User: The target is a MoaD/ThiS family protein from Sphingomonas chungangi.

Target sequence: MKSIPWNDMAVLLVEAPGGREIAAEGTLRQMVNRIAARPPSEWHRFAISLPDRRVAPFAYENDDVVVLVDAIRRGADQPR

Starting antibody Fv, numbered sequentially along each chain: VH: EVQLVESGGGLVQPGKSLKLSCEASGFTFSSKDMHWVRQAPGRGLESVAYISDGGRSTKYADAVKGRFTVSRDNAKNLLFLQMNILKSEDTAMYYCARLSGYSGYWGQGTMVTVSS VL: DIQMTQSPSSLPASLGDRVTINCQASQDLIKKLNWYQQKPGKAPKLLIYYADKLEDGVPSRFSGSGSGRDSSFTISSLESEDIGSYYCQQGFNKLVTFGPGTKLEIK

Model: The structures and binding effects here are model predictions, so experiments might show something different.

User: Assess whether heavy-chain Gly54Lys with light-chain Lys53Phe damages predicted binding.

Model: It doesn't; predicted binding improves, and this variant becomes the reference. In CDR-L2, Phe53 lies against target Arg54 and Phe58 as the lysine did, but without a positive charge beside the arginine. Light-chain Asp52 gains a salt bridge to that arginine. In CDR-H2, Lys54 grazes target Asp63, where glycine had no steady contact. Either substitution could be responsible.

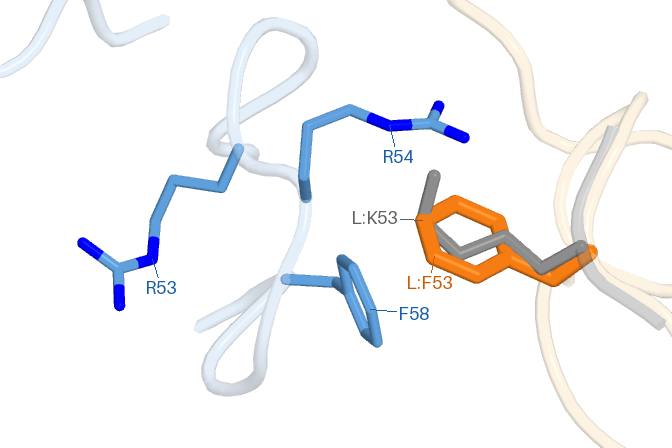
Light-chain Lys53Phe near target Arg53, Arg54 and Phe58, with the old side chain gray, the new one orange and the target's residues blue. Only one of the repeated predictions is pictured each time, with dashes for its possible hydrogen bonds; the text goes by what most predictions agree on, which may be fewer bonds.

User: Predict the consequence of heavy-chain Asp53His with light-chain Asn93Tyr for target engagement.

Model: Probably much weaker engagement. His53 keeps the aspartate's contact with target Asn62 and adds hydrogen bonds to it and to Asp63. In CDR-L3, however, Tyr93 only rests against target Arg20, whose backbone Asn93 hydrogen-bonds. That lost bond may be the cost, though the effects aren't separated.

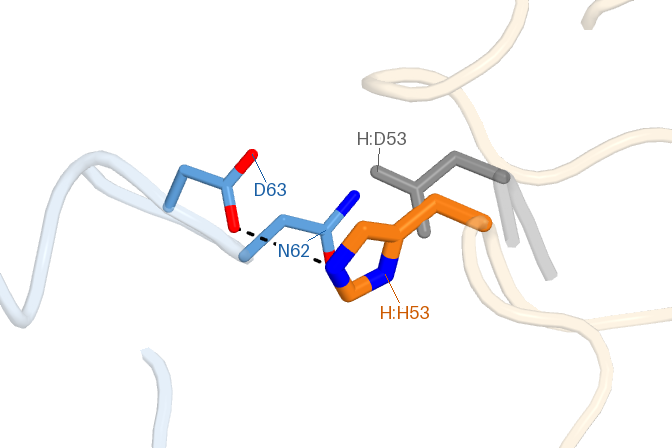
Heavy-chain Asp53His near target Asn62 and Asp63.

User: Is the heavy-chain Tyr102Val variant worth synthesizing if my goal is tighter predicted binding?

Model: No, it is predicted to bind far worse. Tyr102 in CDR-H3 sits against target Ala59. With valine the complex has no reliable placement, so there are no new contacts to explain the drop.

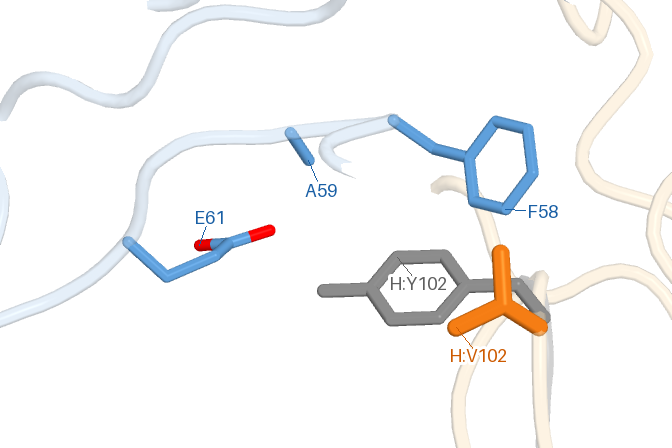
Heavy-chain Tyr102Val laid onto the reference pose, near target Phe58, Ala59 and Glu61.

User: Do light-chain Lys32Leu, Asp52Glu and Lys94Arg together give better predicted affinity than the reference has?

Model: Yes, better predicted affinity, and this is the new reference. In CDR-L3, Arg94 stays against target Glu15 and near Arg20, but adds a salt bridge to Glu15 and a hydrogen bond to the backbone of target His44, plausibly through its broader guanidinium group. Glu52 preserves the bridge to target Arg54. Leu32 in CDR-L1 trades a hydrogen bond with target Ser49 for light contact with it and Leu13. Heavy-chain Ser31 also gains hydrogen bonds to target Asn62 and Asp63. No one substitution can take the credit.

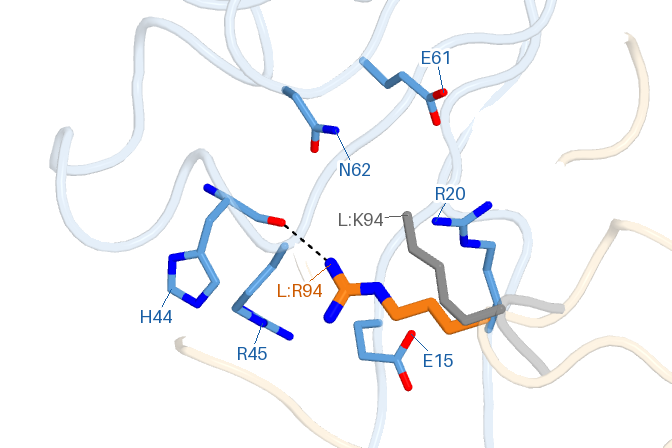
Light-chain Lys94Arg near target Glu15, Arg20, His44, Arg45, Glu61 and Asn62.

User: Assess whether light-chain Phe53Lys with Arg94Tyr damages modelled binding.

Model: It does; predicted binding suffers badly. Tyr94 lies along target Glu15, Gly19 and Arg20 but loses the salt bridge and the His44 bond. Lys53 keeps target Phe58 and bonds to the backbone of target Arg53, but leaves Arg54. Heavy-chain Lys59 also loses its bridge to target Glu15, and light-chain Lys31 lets go of target Pro51. Leaving Glu15 without its positive partners is a likely contributor.

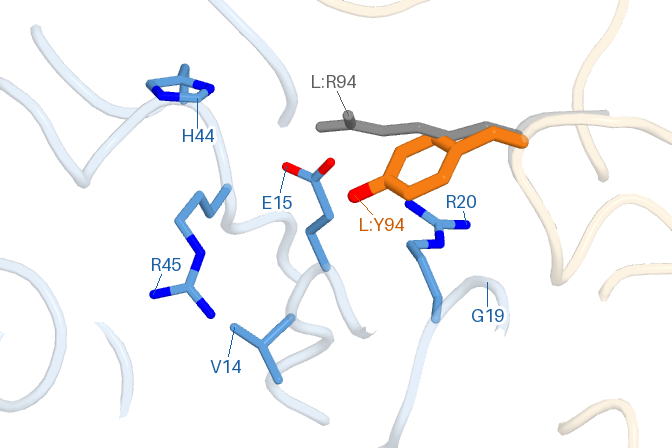
Light-chain Arg94Tyr near target Glu15, Gly19, Arg20 and His44.

User: Predict the consequence of light-chain Gly91Asp with Arg94Tyr.

Model: Probably much weaker engagement, with no trustworthy pose. Gly91 in CDR-L3 only brushes target Arg20. Aspartate might complement that charge, but needs room that glycine doesn't. Since Arg94 is removed too, the aspartate's own effect is unknown.

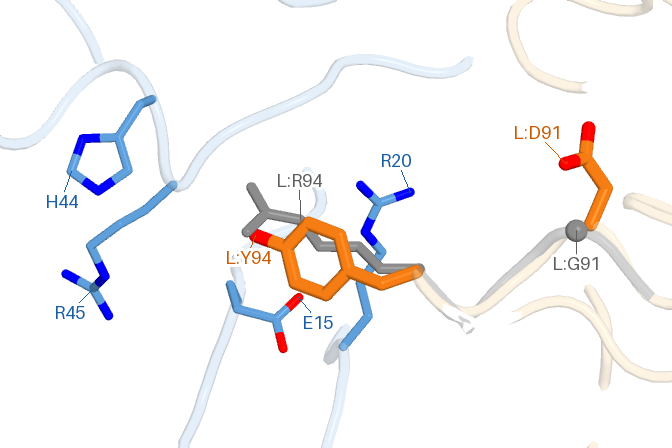
Light-chain Gly91Asp and Arg94Tyr laid onto the reference pose, near target Glu15, Arg20, His44 and Arg45.

User: Is a variant with light-chain Ile30Thr, Glu52Thr and Phe92Tyr worth synthesizing for tighter predicted binding?

Model: No, it is expected to bind far worse. Thr30 in CDR-L1 gives up isoleucine's contact with target Val11 and just skims Ile22 and Ser49. Thr52 loses the salt bridge to target Arg54. Tyr92 in CDR-L3 retains phenylalanine's contacts with target Leu13 and Arg20, but not Ile22. Added polarity may suit this hydrophobic strand surface poorly, though the lost bridge could matter as much.

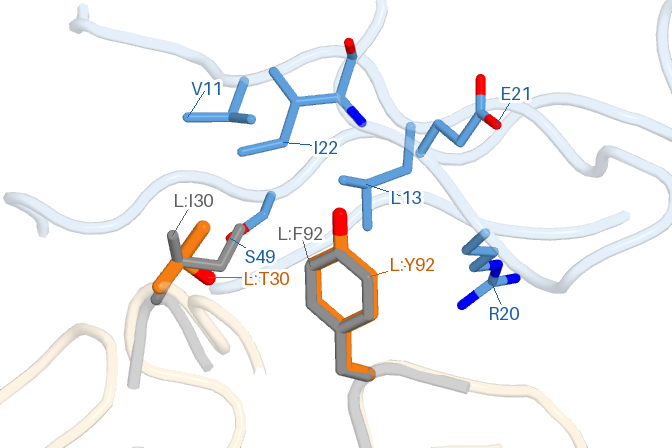
Light-chain Ile30Thr and Phe92Tyr near target Val11, Leu13, Arg20, Ile22 and Ser49.

User: Does heavy-chain Tyr102Thr give better computed affinity than the reference has?

Model: Yes, better predicted affinity, so it becomes the reference. Tyr102 at this stage contacts target Ala59 and hydrogen-bonds to Glu61, whereas Thr102 only grazes Phe58 and Ala59. The contacts don't explain the gain. Similarly sized valine fares badly, so threonine's hydroxyl may matter, but valine is tested in an earlier background.

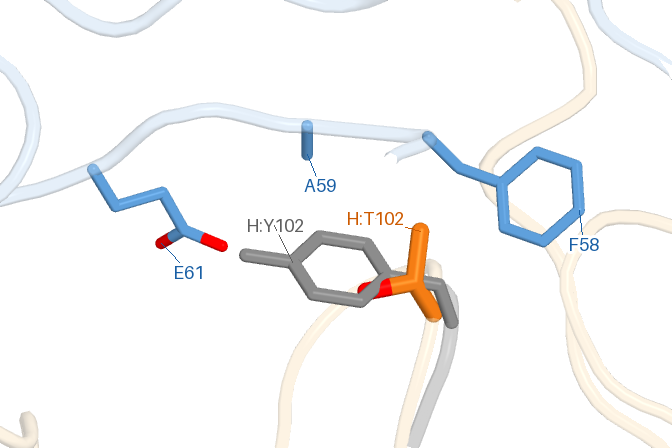
Heavy-chain Tyr102Thr near target Phe58, Ala59 and Glu61.

User: Assess whether light-chain Lys31Tyr damages predicted binding.

Model: It does; predicted binding falls sharply, and the pose becomes uncertain. Lys31 in CDR-L1 lies against target Pro51 and hydrogen-bonds to its backbone, despite the nearby positive charge of target Arg54. A rigid ring probably can't reproduce that long, flexible reach.

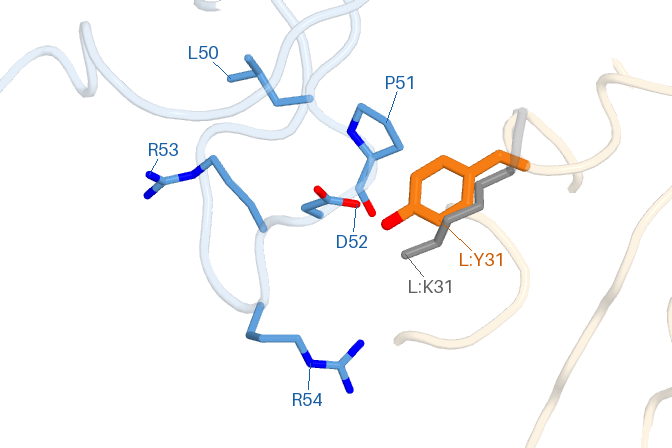
Light-chain Lys31Tyr laid onto the reference pose, near target Leu50, Pro51, Asp52, Arg53 and Arg54.

User: Predict the consequence of light-chain Tyr50Asp.

Model: Probably much weaker engagement, with no dependable binding arrangement. Tyr50 in CDR-L2 nestles against target Leu50, Pro51 and Phe58 and hydrogen-bonds to Ser49 and the Leu50 backbone. Short, charged aspartate seems ill-suited to replace a ring on this largely nonpolar surface.

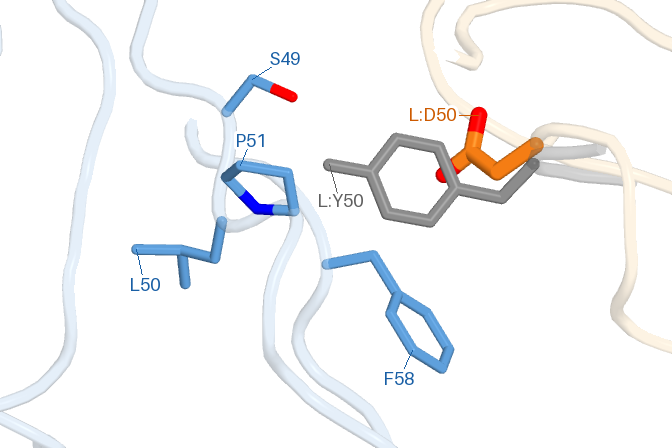
Light-chain Tyr50Asp laid onto the reference pose, near target Ser49, Leu50, Pro51 and Phe58.

User: Is heavy-chain Ser31Thr with light-chain Lys31Asp worth synthesizing for tighter predicted binding?

Model: No, it is predicted to bind far worse, and its placement is unresolved. Ser31 in CDR-H1 touches target Asp63 and bonds to Asn62 through its own backbone, which threonine could in principle retain. Asp31 would complement target Arg54, but can't donate lysine's hydrogen bond to the Pro51 backbone. I suspect that loss, though the threonine isn't tested alone.

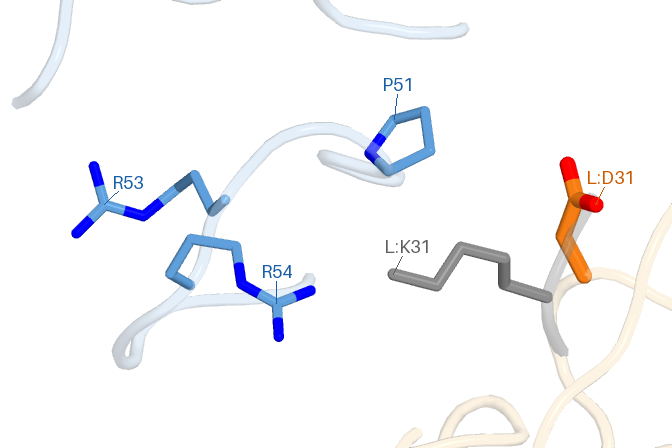
Light-chain Lys31Asp laid onto the reference pose, near target Pro51, Arg53 and Arg54.

User: Does heavy-chain Asp33Tyr with light-chain Lys31Thr give better modelled affinity than the reference has?

Model: No, far poorer predicted affinity, and no credible pose emerges. Asp33 in CDR-H1 hydrogen-bonds to target Asn62, close to the like charge of Glu61. Tyrosine removes that charge but adds considerable bulk, while Thr31 is probably too short to hold target Pro51 as lysine does. Either could be at fault.

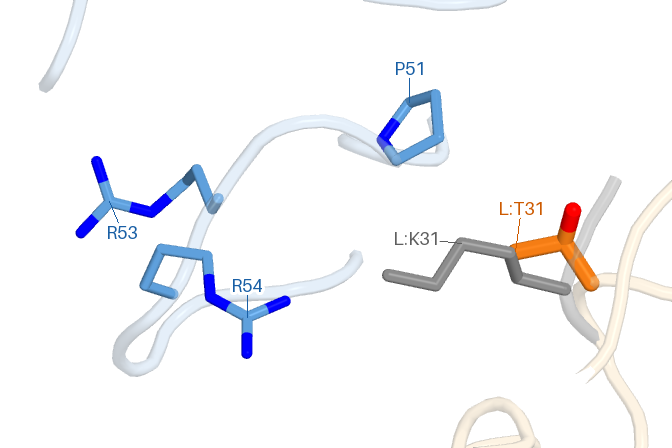
Light-chain Lys31Thr laid onto the reference pose, near target Pro51, Arg53 and Arg54.

User: Assess whether heavy-chain Thr102Met with light-chain Leu32Trp and Phe53Tyr damages computed binding.

Model: It does; predicted binding suffers greatly, despite added contact. Met102 presses against target Phe58 and Ala59, which threonine only grazes. Trp32 spreads across target Leu13, Ser49, Ala59 and Glu61, well beyond leucine's reach, and hydrogen-bonds to Ser49. Tyr53 keeps target Phe58 but trades Arg54 for a bond to the Arg53 backbone. Meanwhile, light-chain Lys31 loses its bond to target Pro51, and heavy-chain Ser31 its bond to target Asn62. The extra bulk may shift the antibody off those anchors.

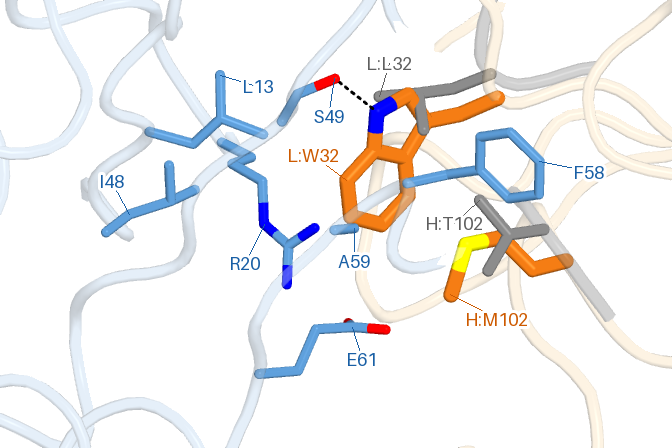
Light-chain Leu32Trp and heavy-chain Thr102Met near target Leu13, Ser49, Phe58, Ala59 and Glu61.

User: Predict the consequence of light-chain Ile30Leu.

Model: Probably weaker engagement. Leu30 keeps target Val11 and also reaches Ile22, but light-chain Phe92 loses Ile22, and light-chain Tyr50 no longer nestles against target Leu50. Isoleucine's branching apparently fits better with these neighbors, so hydrophobicity alone isn't enough.

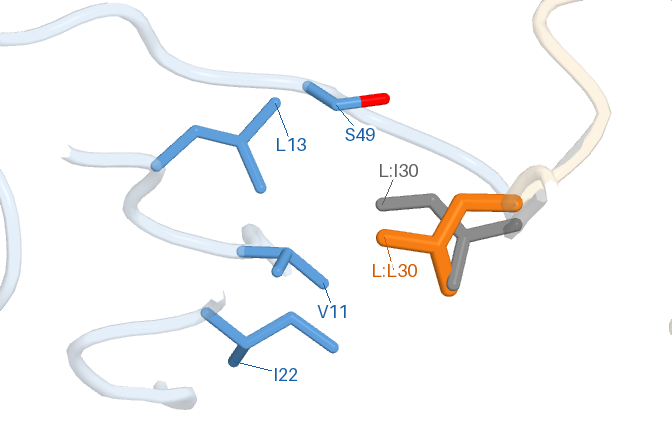
Light-chain Ile30Leu near target Val11, Leu13, Ile22 and Ser49.

User: Is heavy-chain Asp33His with Arg56Phe worth synthesizing for tighter predicted binding?

Model: No, it is expected to bind far worse. His33 still hydrogen-bonds to target Asn62, now lies against it too, and removes the negative charge near target Glu61. In CDR-H2, Arg56 just brushes target His44, and Phe56 finds no steady partner. These modest changes don't account for so large a drop.

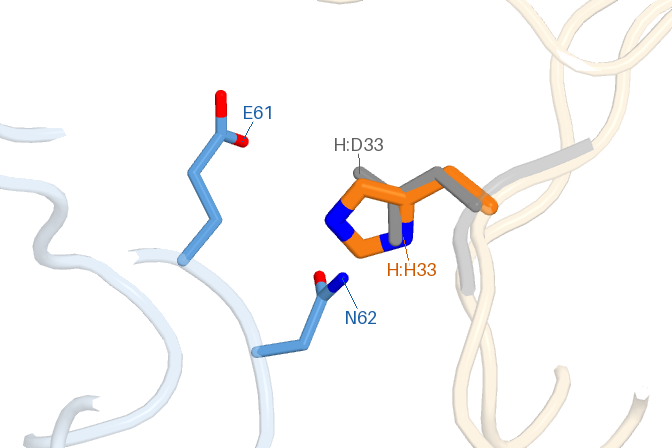
Heavy-chain Asp33His near target Glu61 and Asn62.

User: Does heavy-chain Asp53Asn with light-chain Phe53Met give better predicted affinity than the reference has?

Model: No, poorer predicted affinity. Asn53 stays against target Asn62 and sheds the like charge near Asp63, yet heavy-chain Ser31 loses its backbone bond to Asn62. Met53 touches target Arg54 and Phe58 as phenylalanine does, though a flexible chain may fit them less well than a flat ring. The two effects can't be separated.

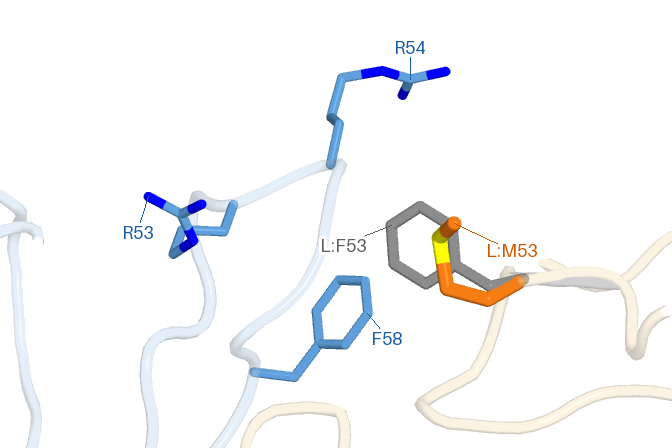
Light-chain Phe53Met near target Arg53, Arg54 and Phe58.

User: Which design is best overall?

Model: The one carrying heavy-chain Gly54Lys and Tyr102Thr with light-chain Lys32Leu, Asp52Glu, Lys53Phe and Lys94Arg. It is predicted to bind far better than the start, with a confidently modelled interface.

Final sequence: VH: EVQLVESGGGLVQPGKSLKLSCEASGFTFSSKDMHWVRQAPGRGLESVAYISDKGRSTKYADAVKGRFTVSRDNAKNLLFLQMNILKSEDTAMYYCARLSGTSGYWGQGTMVTVSS VL: DIQMTQSPSSLPASLGDRVTINCQASQDLIKLLNWYQQKPGKAPKLLIYYAEFLEDGVPSRFSGSGSGRDSSFTISSLESEDIGSYYCQQGFNRLVTFGPGTKLEIK

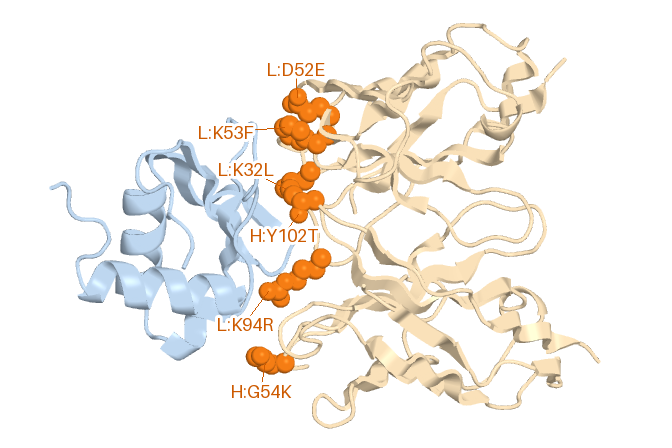
The whole final complex, with the target pale blue, the binder pale orange and the side chains that differ from the start as orange spheres.

User: What does this target want from a binder?

Model: The predictions favor a close light-chain fit around target Pro51 and Phe58: Tyr50 for its ring and hydrogen bonds, Lys31 to reach the Pro51 backbone, and Phe53 and framework Tyr49 against Phe58. On the target's strands, they favor hydrophobic light-chain Ile30 at Val11 and Phe92 at Leu13 and Ile22, with Asn93 bonding to the Arg20 backbone.

The favored charge pairs are light-chain Arg94 and heavy-chain Lys59 with target Glu15, light-chain Glu52 with target Arg54, and heavy-chain Lys54 with target Asp63. Small polar heavy-chain Ser31, Asp33 and Asp53 surround target Asn62, and threonine does best among the residues tried at heavy-chain 102.

The evidence is clearest against light-chain Lys31Tyr, Tyr50Asp and Ile30Leu and heavy-chain Tyr102Val, each tested alone. Combined variants also argue against removing light-chain Arg94 or enlarging light-chain 32 and heavy-chain 102 together. Neither adding contacts nor removing a nearby like charge reliably improves predicted binding, and keeping the existing hydrogen bonds to the target's backbone appears to matter more.